# A Helical Minibinder Against a Chitinophaga SHOCT Domain-Containing Protein

The starting design is a 68-residue minibinder that lays two helices against a SHOCT domain-containing protein from Chitinophaga.

Target sequence: MFFLSAHLCYSQTNYATLKEAKEATKDGYKTSSGWVIKEGDKIKIGTGSTGNKVFAYIYNAPGITLDISRTPLPTGFAHKNATVKNITFNGFKKTGYTPIIVVGMGVLNNFQIEIDNAITSGEVLVPAEFAKKEATVSSAPAASMADELKKLKDLLDSGAITKEEYETMKKKVIGQ

Starting binder: SEEEEYRRLKALADALEEILPYIEQVLARIEGDGEYAEVTRLLYKIHYILRPIYDEVVERVEELEARR

Backbone model:
Amino acid sequence: MFFLSAHLCYSQTNYATLKEAKEATKDGYKTSSGWVIKEGDKIKIGTGSTGNKVFAYIYNAPGITLDISRTPLPTGFAHKNATVKNITFNGFKKTGYTPIIVVGMGVLNNFQIEIDNAITSGEVLVPAEFAKKEATVSSAPAASMADELKKLKDLLDSGAITKEEYETMKKKVIGQ
Amino acid sequence: SEEEEYRRLKALADALEEILPYIEQVLARIEGDGEYAEVTRLLYKIHYILRPIYDEVVERVEELEARR
Repeated sequence: MFFLSAHLCYSQTNYATLKEAKEATKDGYKTSSGWVIKEGDKIKIGTGSTGNKVFAYIYNAPGITLDISRTPLPTGFAHKNATVKNITFNGFKKTGYTPIIVVGMGVLNNFQIEIDNAITSGEVLVPAEFAKKEATVSSAPAASMADELKKLKDLLDSGAITKEEYETMKKKVIGQ
Repeated sequence: SEEEEYRRLKALADALEEILPYIEQVLARIEGDGEYAEVTRLLYKIHYILRPIYDEVVERVEELEARR
């Protein structure tokens, strides 16, 4: 609660209650670019965002076969289409809820996507008509996101904020 | 009664809210470590069973709180 108060509202969608989350997404999840993601939609997978192109924000959905740890989406699925199965949420009453897109990739198990982070990191590609708008927002006030990340790193390096504060703020800035 | 239901469900929601993040914290520390593969698998099973229960309980608690 306390470290959400000063800079809560900008980096990742967070619903205060489960009821609010379900109501807000009953007709799909609207991304920051205006792209609405609905059940049945096809979405394009990009490239994993870690150093070895491993997916950070797309991984196995929990399922009845529980022998598999939370496993990143295999890199071979990069640039493939995923089919949206449903929208669900991570979180708790105390922390609030963030949207998760559950997708199928034509295999037995489904995958969960931390959608705001996946879009920001390029692990999910925004359709062309929305990509120009999002790029313009990021580019035109390049100061809004890329500059925020640089400012956060500078604050950390100078000792103005702690490492914990930096990681929290970084996640919020990127999680859009 | 609805008051008794609320107290019981609120207590259950509070208990699950204490347990589930702890399971997630432990999983974050041990998953991917082959020495803990069986424990990791079991914790995912437990989480998979409890998560839907938590969500349903919270929905009912939220309904009951809205009437208060």

The binder's first helix gathers Glu17, Leu20, Pro21 and Glu24 around the target's Phe92. Its second helix runs from the target loop spanning Pro62 to Arg70, past Phe92, to the target helix bearing Leu18, Lys19 and Lys22.

All structures and effects described here are computed predictions, plausible but never measured. Each trial mutates the parent sequence, meaning the best binder so far.

## The second helix and its neighbors

Trial 1 puts phenylalanine in place of Leu20, aspartate in place of Glu59 and alanine in place of Glu65. With these mutations, the binder is predicted to hold the target less firmly. In the parent, Leu20 touches target Phe92, while Glu59 and Glu65 form salt bridges with target Lys22 and Lys93. The variant cannot be placed reliably, so the cause is unresolved.

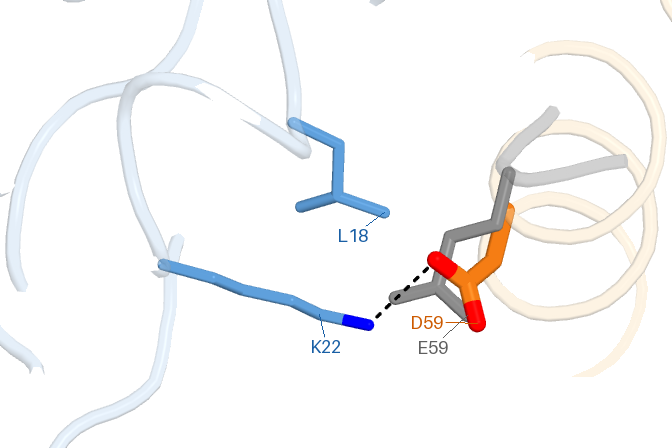
Aspartate in place of Glu59 near target Leu18 and Lys22, with the old side chain gray, the new one orange and target residues blue. In every panel, a dashed line is a polar contact in that particular model; the text goes by what most predictions agree on, which may be fewer bonds.

Trial 2 uses asparagine in place of Glu62 and tyrosine in place of Glu65. The variant's affinity is expected to sink below the parent's. Glu62 had hydrogen-bonded to the backbone of target Leu18 and Lys19, and Glu65 had paired with target Lys93. Removing both charges may loosen this end, although the new arrangement is uncertain.

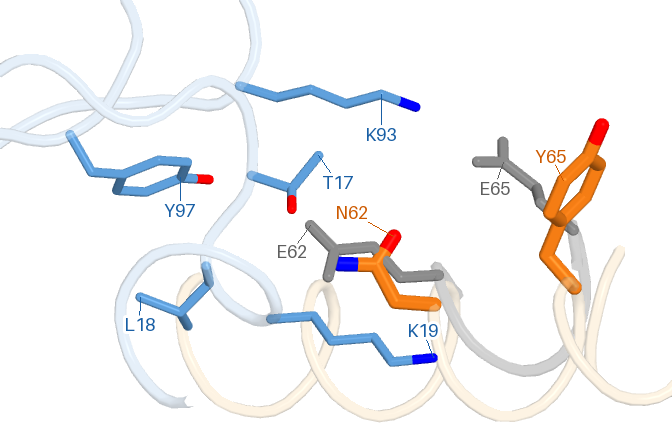
Asparagine and tyrosine in place of Glu62 and Glu65, with target Leu18, Lys19 and Lys93.

Trial 3 introduces isoleucine in place of Val58, tryptophan in place of Glu59 and arginine in place of Glu62. Bearing these, the binder is modelled to bind less strongly. No dependable pose emerges. Two acids disappear and a positive charge arrives near target Lys19 and Lys22, plausibly a poor electrostatic match.

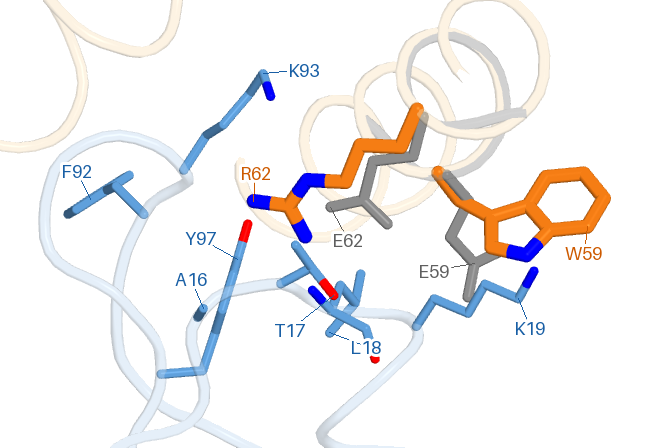
Tryptophan and arginine in place of Glu59 and Glu62, laid onto the earlier pose near target Leu18 and Lys19.

Trial 4 has aspartate in place of Glu63, and predicted affinity is essentially unaltered. Neither acid makes lasting contact with the target, which probably explains the indifference. The parent is kept.

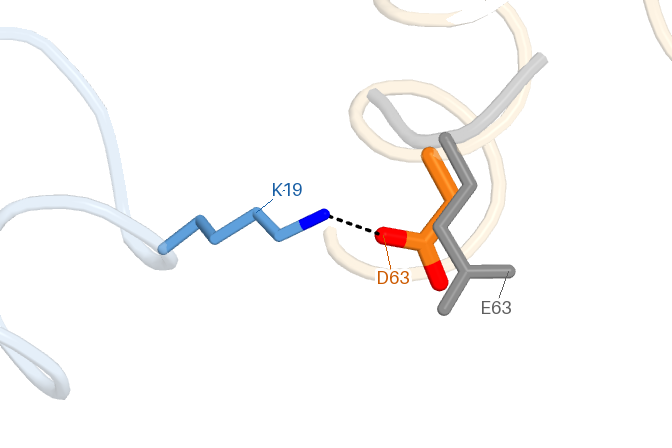
Aspartate in place of Glu63, with target Lys19.

## Around the target's Phe92

Trial 5 sets asparagine in place of Glu17 and lysine in place of Glu59. With this pair, the binder's computed hold weakens. Glu17 had lain against target Phe92, Lys93 and Lys94, bonding to the Lys94 backbone, while Lys59 puts a like charge where target Lys22 had a partner. Either could matter, and the variant's position is unclear.

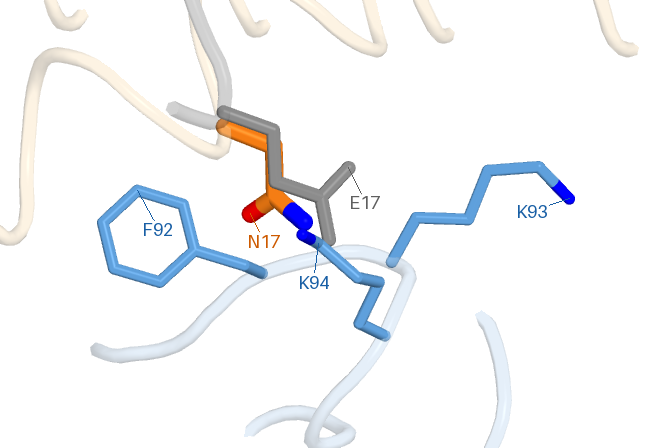
Asparagine in place of Glu17, laid onto the earlier pose beside target Phe92, Lys93 and Lys94.

Trial 6 combines isoleucine in place of Leu20, leucine in place of Glu31 and isoleucine in place of Val58. Predicted affinity stays about level with the parent's. Ile20 still meets target Phe92, and the larger Ile58 reaches target Leu18 and Lys93. However, position 31 loses its hydrogen bond to the target Arg70 backbone, and Glu17 and Glu24 lose contacts. Gains and losses may cancel, and the parent stands.

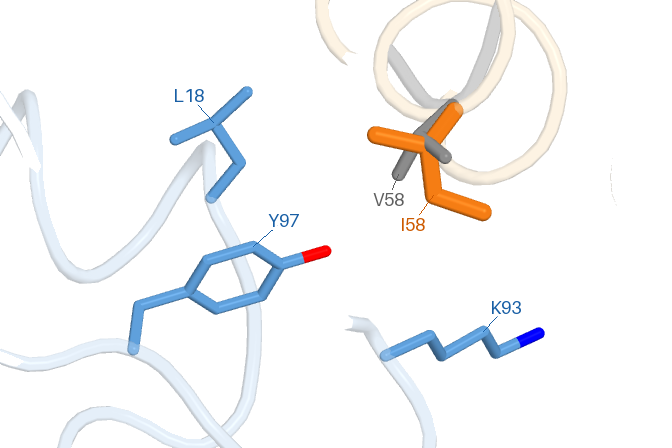
Isoleucine in place of Val58, with target Leu18, Lys93 and Tyr97.

Trial 7 places valine in place of Pro21. Bearing this mutation, the binder is predicted to bind far more strongly, and it becomes the parent sequence. Both residues rest on target Phe92; elsewhere, Val58 gains target Leu18 and Glu17 slips off target Lys93. These small shifts hardly explain so large a gain. Proline lacks the amide hydrogen needed for helical hydrogen bonding, so valine may steady the helix while keeping a nonpolar surface against the ring.

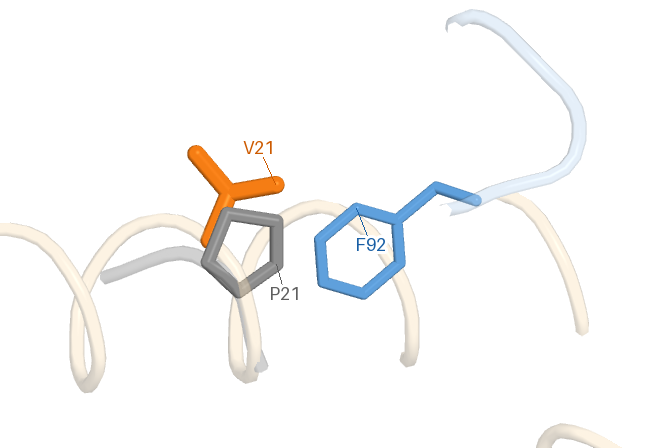
Valine in place of Pro21 beside target Phe92.

## Along the target's strand, from Phe89 to Phe92

Trial 8 brings glutamine in place of Glu24, lysine in place of Arg51 and aspartate in place of Glu59. Predicted affinity is severely compromised. Gln24 stays on target Phe92, Lys51 adds a backbone hydrogen bond to target Phe89, and Asp59 keeps the bridge to target Lys22 but leaves Leu18. Meanwhile, Glu65 loses its bridge to target Lys93, and binder Lys10 sits close to that like charge. This trial alone cannot apportion the loss.

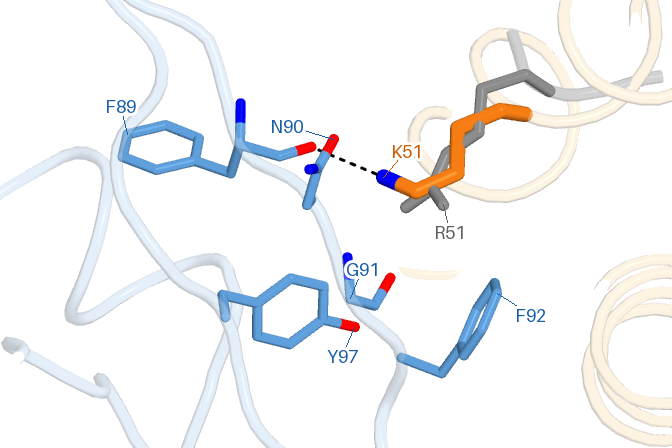
Lysine in place of Arg51, with target Phe89, Asn90, Gly91 and Phe92.

Trial 9 takes serine in place of Lys10, arginine in place of Lys45 and lysine in place of Arg51. With these, the binder is expected to hold the target more firmly, and all three are carried forward. Lys10 had touched target Lys93, so the small, neutral serine may relieve repulsion. Arg45 preserves contact with target Leu66. Where Arg51 bonded to the backbone of target Gly91, Lys51 bonds to both Gly91 and Phe89 and lies against Phe92. No one mutation can claim the gain.

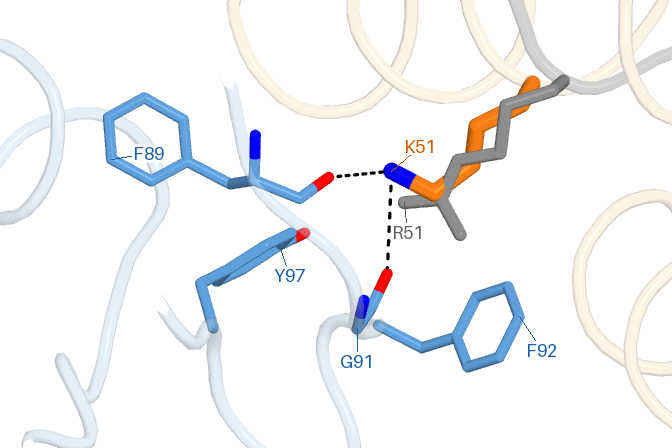
Lysine in place of Arg51 beside target Phe89, Gly91 and Phe92.

Trial 10 tests glutamine in place of Glu24 alone. The variant's predicted affinity falls below the parent's. Both side chains touch target Phe92, so contacts offer no explanation. The lost negative charge may have complemented this lysine-rich region, and the mutation may also have contributed to the loss in trial 8.

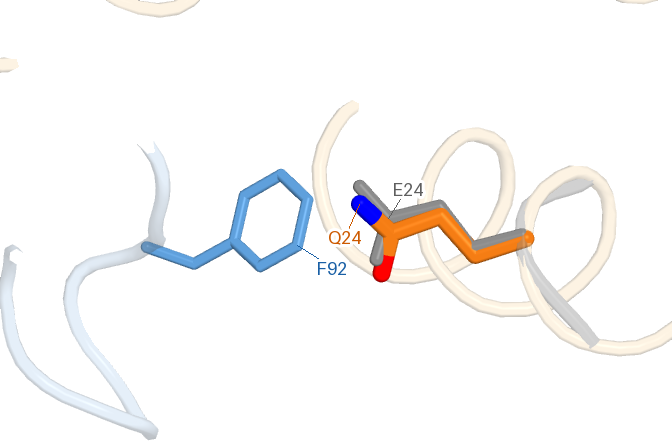
Glutamine in place of Glu24 at target Phe92, with the old binder laid onto the new pose.

Trial 11 pairs tyrosine in place of Asp55 with aspartate in place of Glu59. Bearing both, the binder is computed to bind more strongly and becomes the parent sequence. Asp55 touched only target Leu18; tyrosine spans Leu18, Phe89 and Tyr97 and hydrogen-bonds to the Gly91 backbone. Asp59 retains the bridge to target Lys22, while Glu17 and Lys51 gain hydrogen bonds to the target's Lys93 backbone and Asn90, respectively. An aromatic ring suits this nonpolar patch, though its contribution is not isolated.

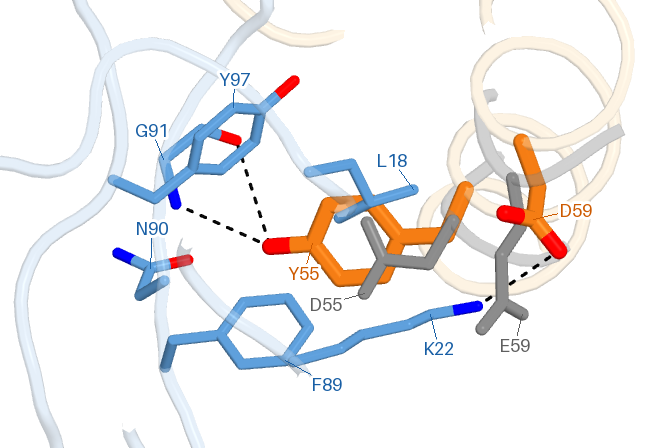
Tyrosine and aspartate in place of Asp55 and Glu59, with target Leu18, Lys22, Phe89 and Tyr97.

## The target's Phe92 to Lys94 segment and its surroundings

Trial 12 puts glutamate in place of Tyr54, and predicted affinity is compromised. The tyrosine had covered target Phe92 and bonded to the Lys93 backbone, whereas glutamate only grazes them. Glu17 and Lys51 also lose their newly gained hydrogen bonds, suggesting that the ring supports its neighbors. Extra contacts from binder Tyr48 to target Gly63 and Ile64 evidently do not compensate.

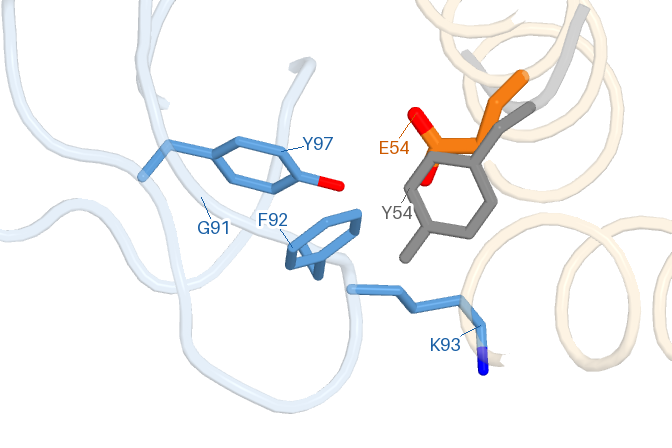
Glutamate in place of Tyr54, with target Phe92 and Lys93.

Trial 13 returns to glutamine in place of Glu24, now in the parent containing Tyr55 and Asp59. The binder is predicted to hold the target far less firmly. Contact with target Phe92 again persists. Because the two side chains are similar in size, the repeated loss points toward charge.

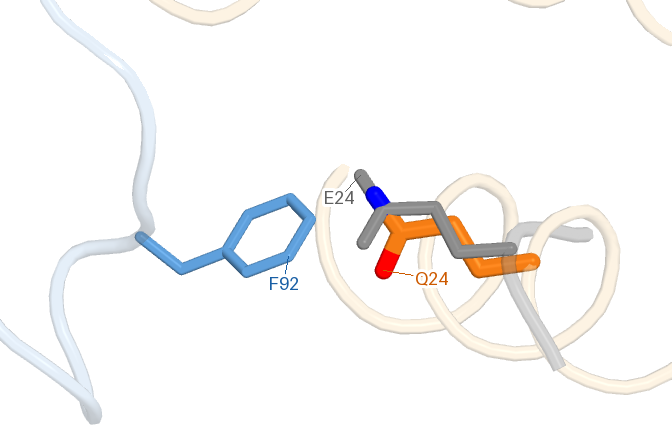
Glutamine in place of Glu24 beside target Phe92.

Trial 14 introduces leucine in place of Glu17, isoleucine in place of Tyr48 and leucine in place of Val58. Expected affinity sinks far below the parent's, and the model finds no convincing fit. Leucine's side chain cannot reproduce Glu17's hydrogen bonds to the backbone of target Lys93 and Lys94. Tyr48's contact with target Pro62 and Val58's with target Leu18 are also at stake, so the cause remains open.

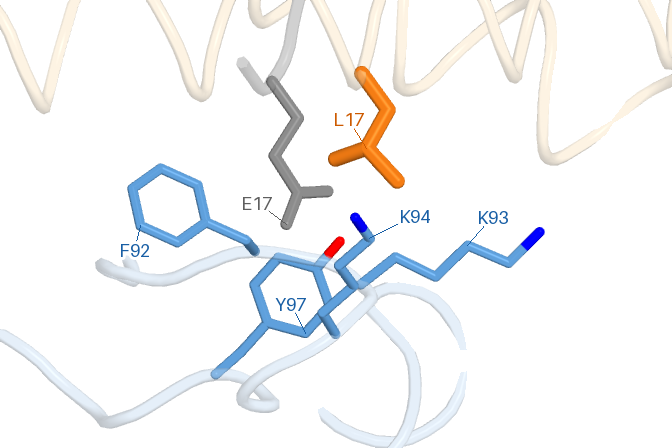
Leucine in place of Glu17, with target Phe92, Lys93 and Lys94.

Trial 15 uses leucine in place of Val21, phenylalanine in place of Glu24 and tryptophan in place of Lys51. Bearing these, the binder is modelled to bind much less strongly. All three touch target Phe92, but position 51 loses its hydrogen bonds to target Asn90 and Gly91, Glu17 loses one to target Lys93, and position 24 is again uncharged. Nonpolar bulk seems a poor substitute for these polar features.

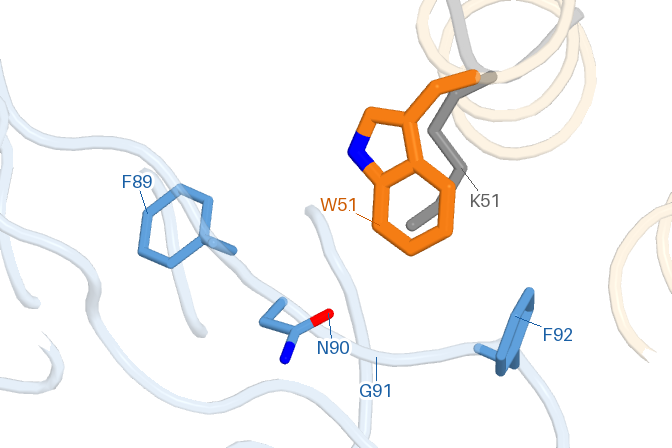
Tryptophan in place of Lys51, with target Asn90, Gly91 and Phe92.

Trial 16 has histidine in place of Gly32, and computed affinity is about the same. This binder loop position has no persistent target contact with either residue. The parent remains.

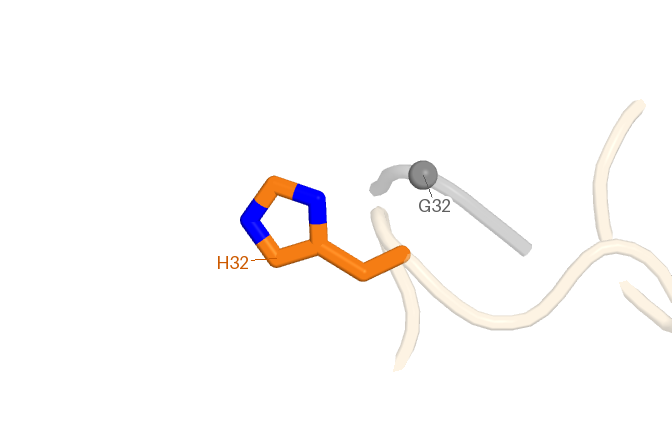
Histidine in place of Gly32, with no target residue near enough to draw.

Trial 17 sets aspartate in place of Glu17. With it, the binder's predicted hold is far weaker. Aspartate keeps the charge and still touches target Phe92, but loses the hydrogen bonds to the backbone of target Lys93 and Lys94. Being one carbon shorter, it probably cannot reach them.

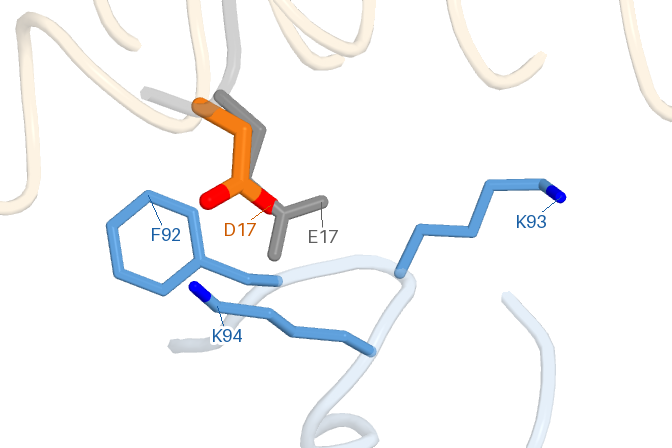
Aspartate in place of Glu17, with target Phe92, Lys93 and Lys94.

## The whole interface

The best design comes from trial 11 and carries Ser10, Val21, Arg45, Lys51, Tyr55 and Asp59. Its interface is modelled with confidence, and it is predicted to bind far better than the starting design.

Best binder: SEEEEYRRLSALADALEEILVYIEQVLARIEGDGEYAEVTRLLYRIHYILKPIYYEVVDRVEELEARR

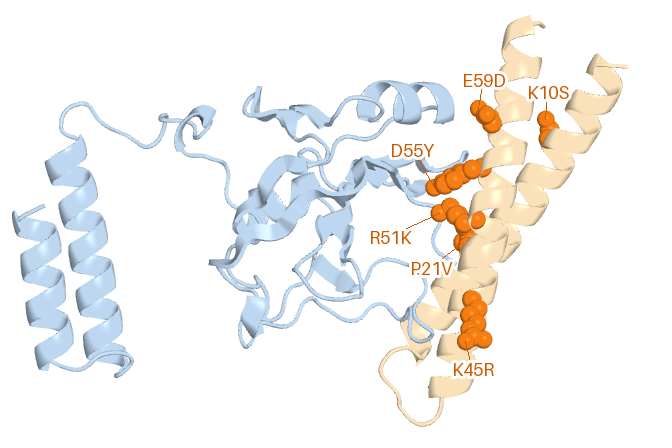
The final complex, with the target pale blue, the binder pale orange and side chains that differ from the start as orange spheres.

The predictions favor surrounding target Phe92 with binder Leu20, Val21 and Tyr54, together with a charged Glu24. They favor full-length glutamate at position 17 to reach the target's Lys93 and Lys94 backbone. Lys51, bonding to the target strand, and Tyr55, covering target Leu18, Phe89 and Tyr97, also belong to the preferred design, although each arrived with other mutations. Binder Asp59 and Glu62 supply acids for the target helix at Lys22, Leu18 and Lys19, while Tyr44 and Tyr48 rest on the target's Pro62 to Arg70 loop.

The predictions argue against proline at binder position 21, neutralizing Glu24, shortening Glu17 and trading Tyr54 for an acid. More tentatively, they discourage positive charges facing the target's lysines and bulky nonpolar groups where hydrogen bonds are made.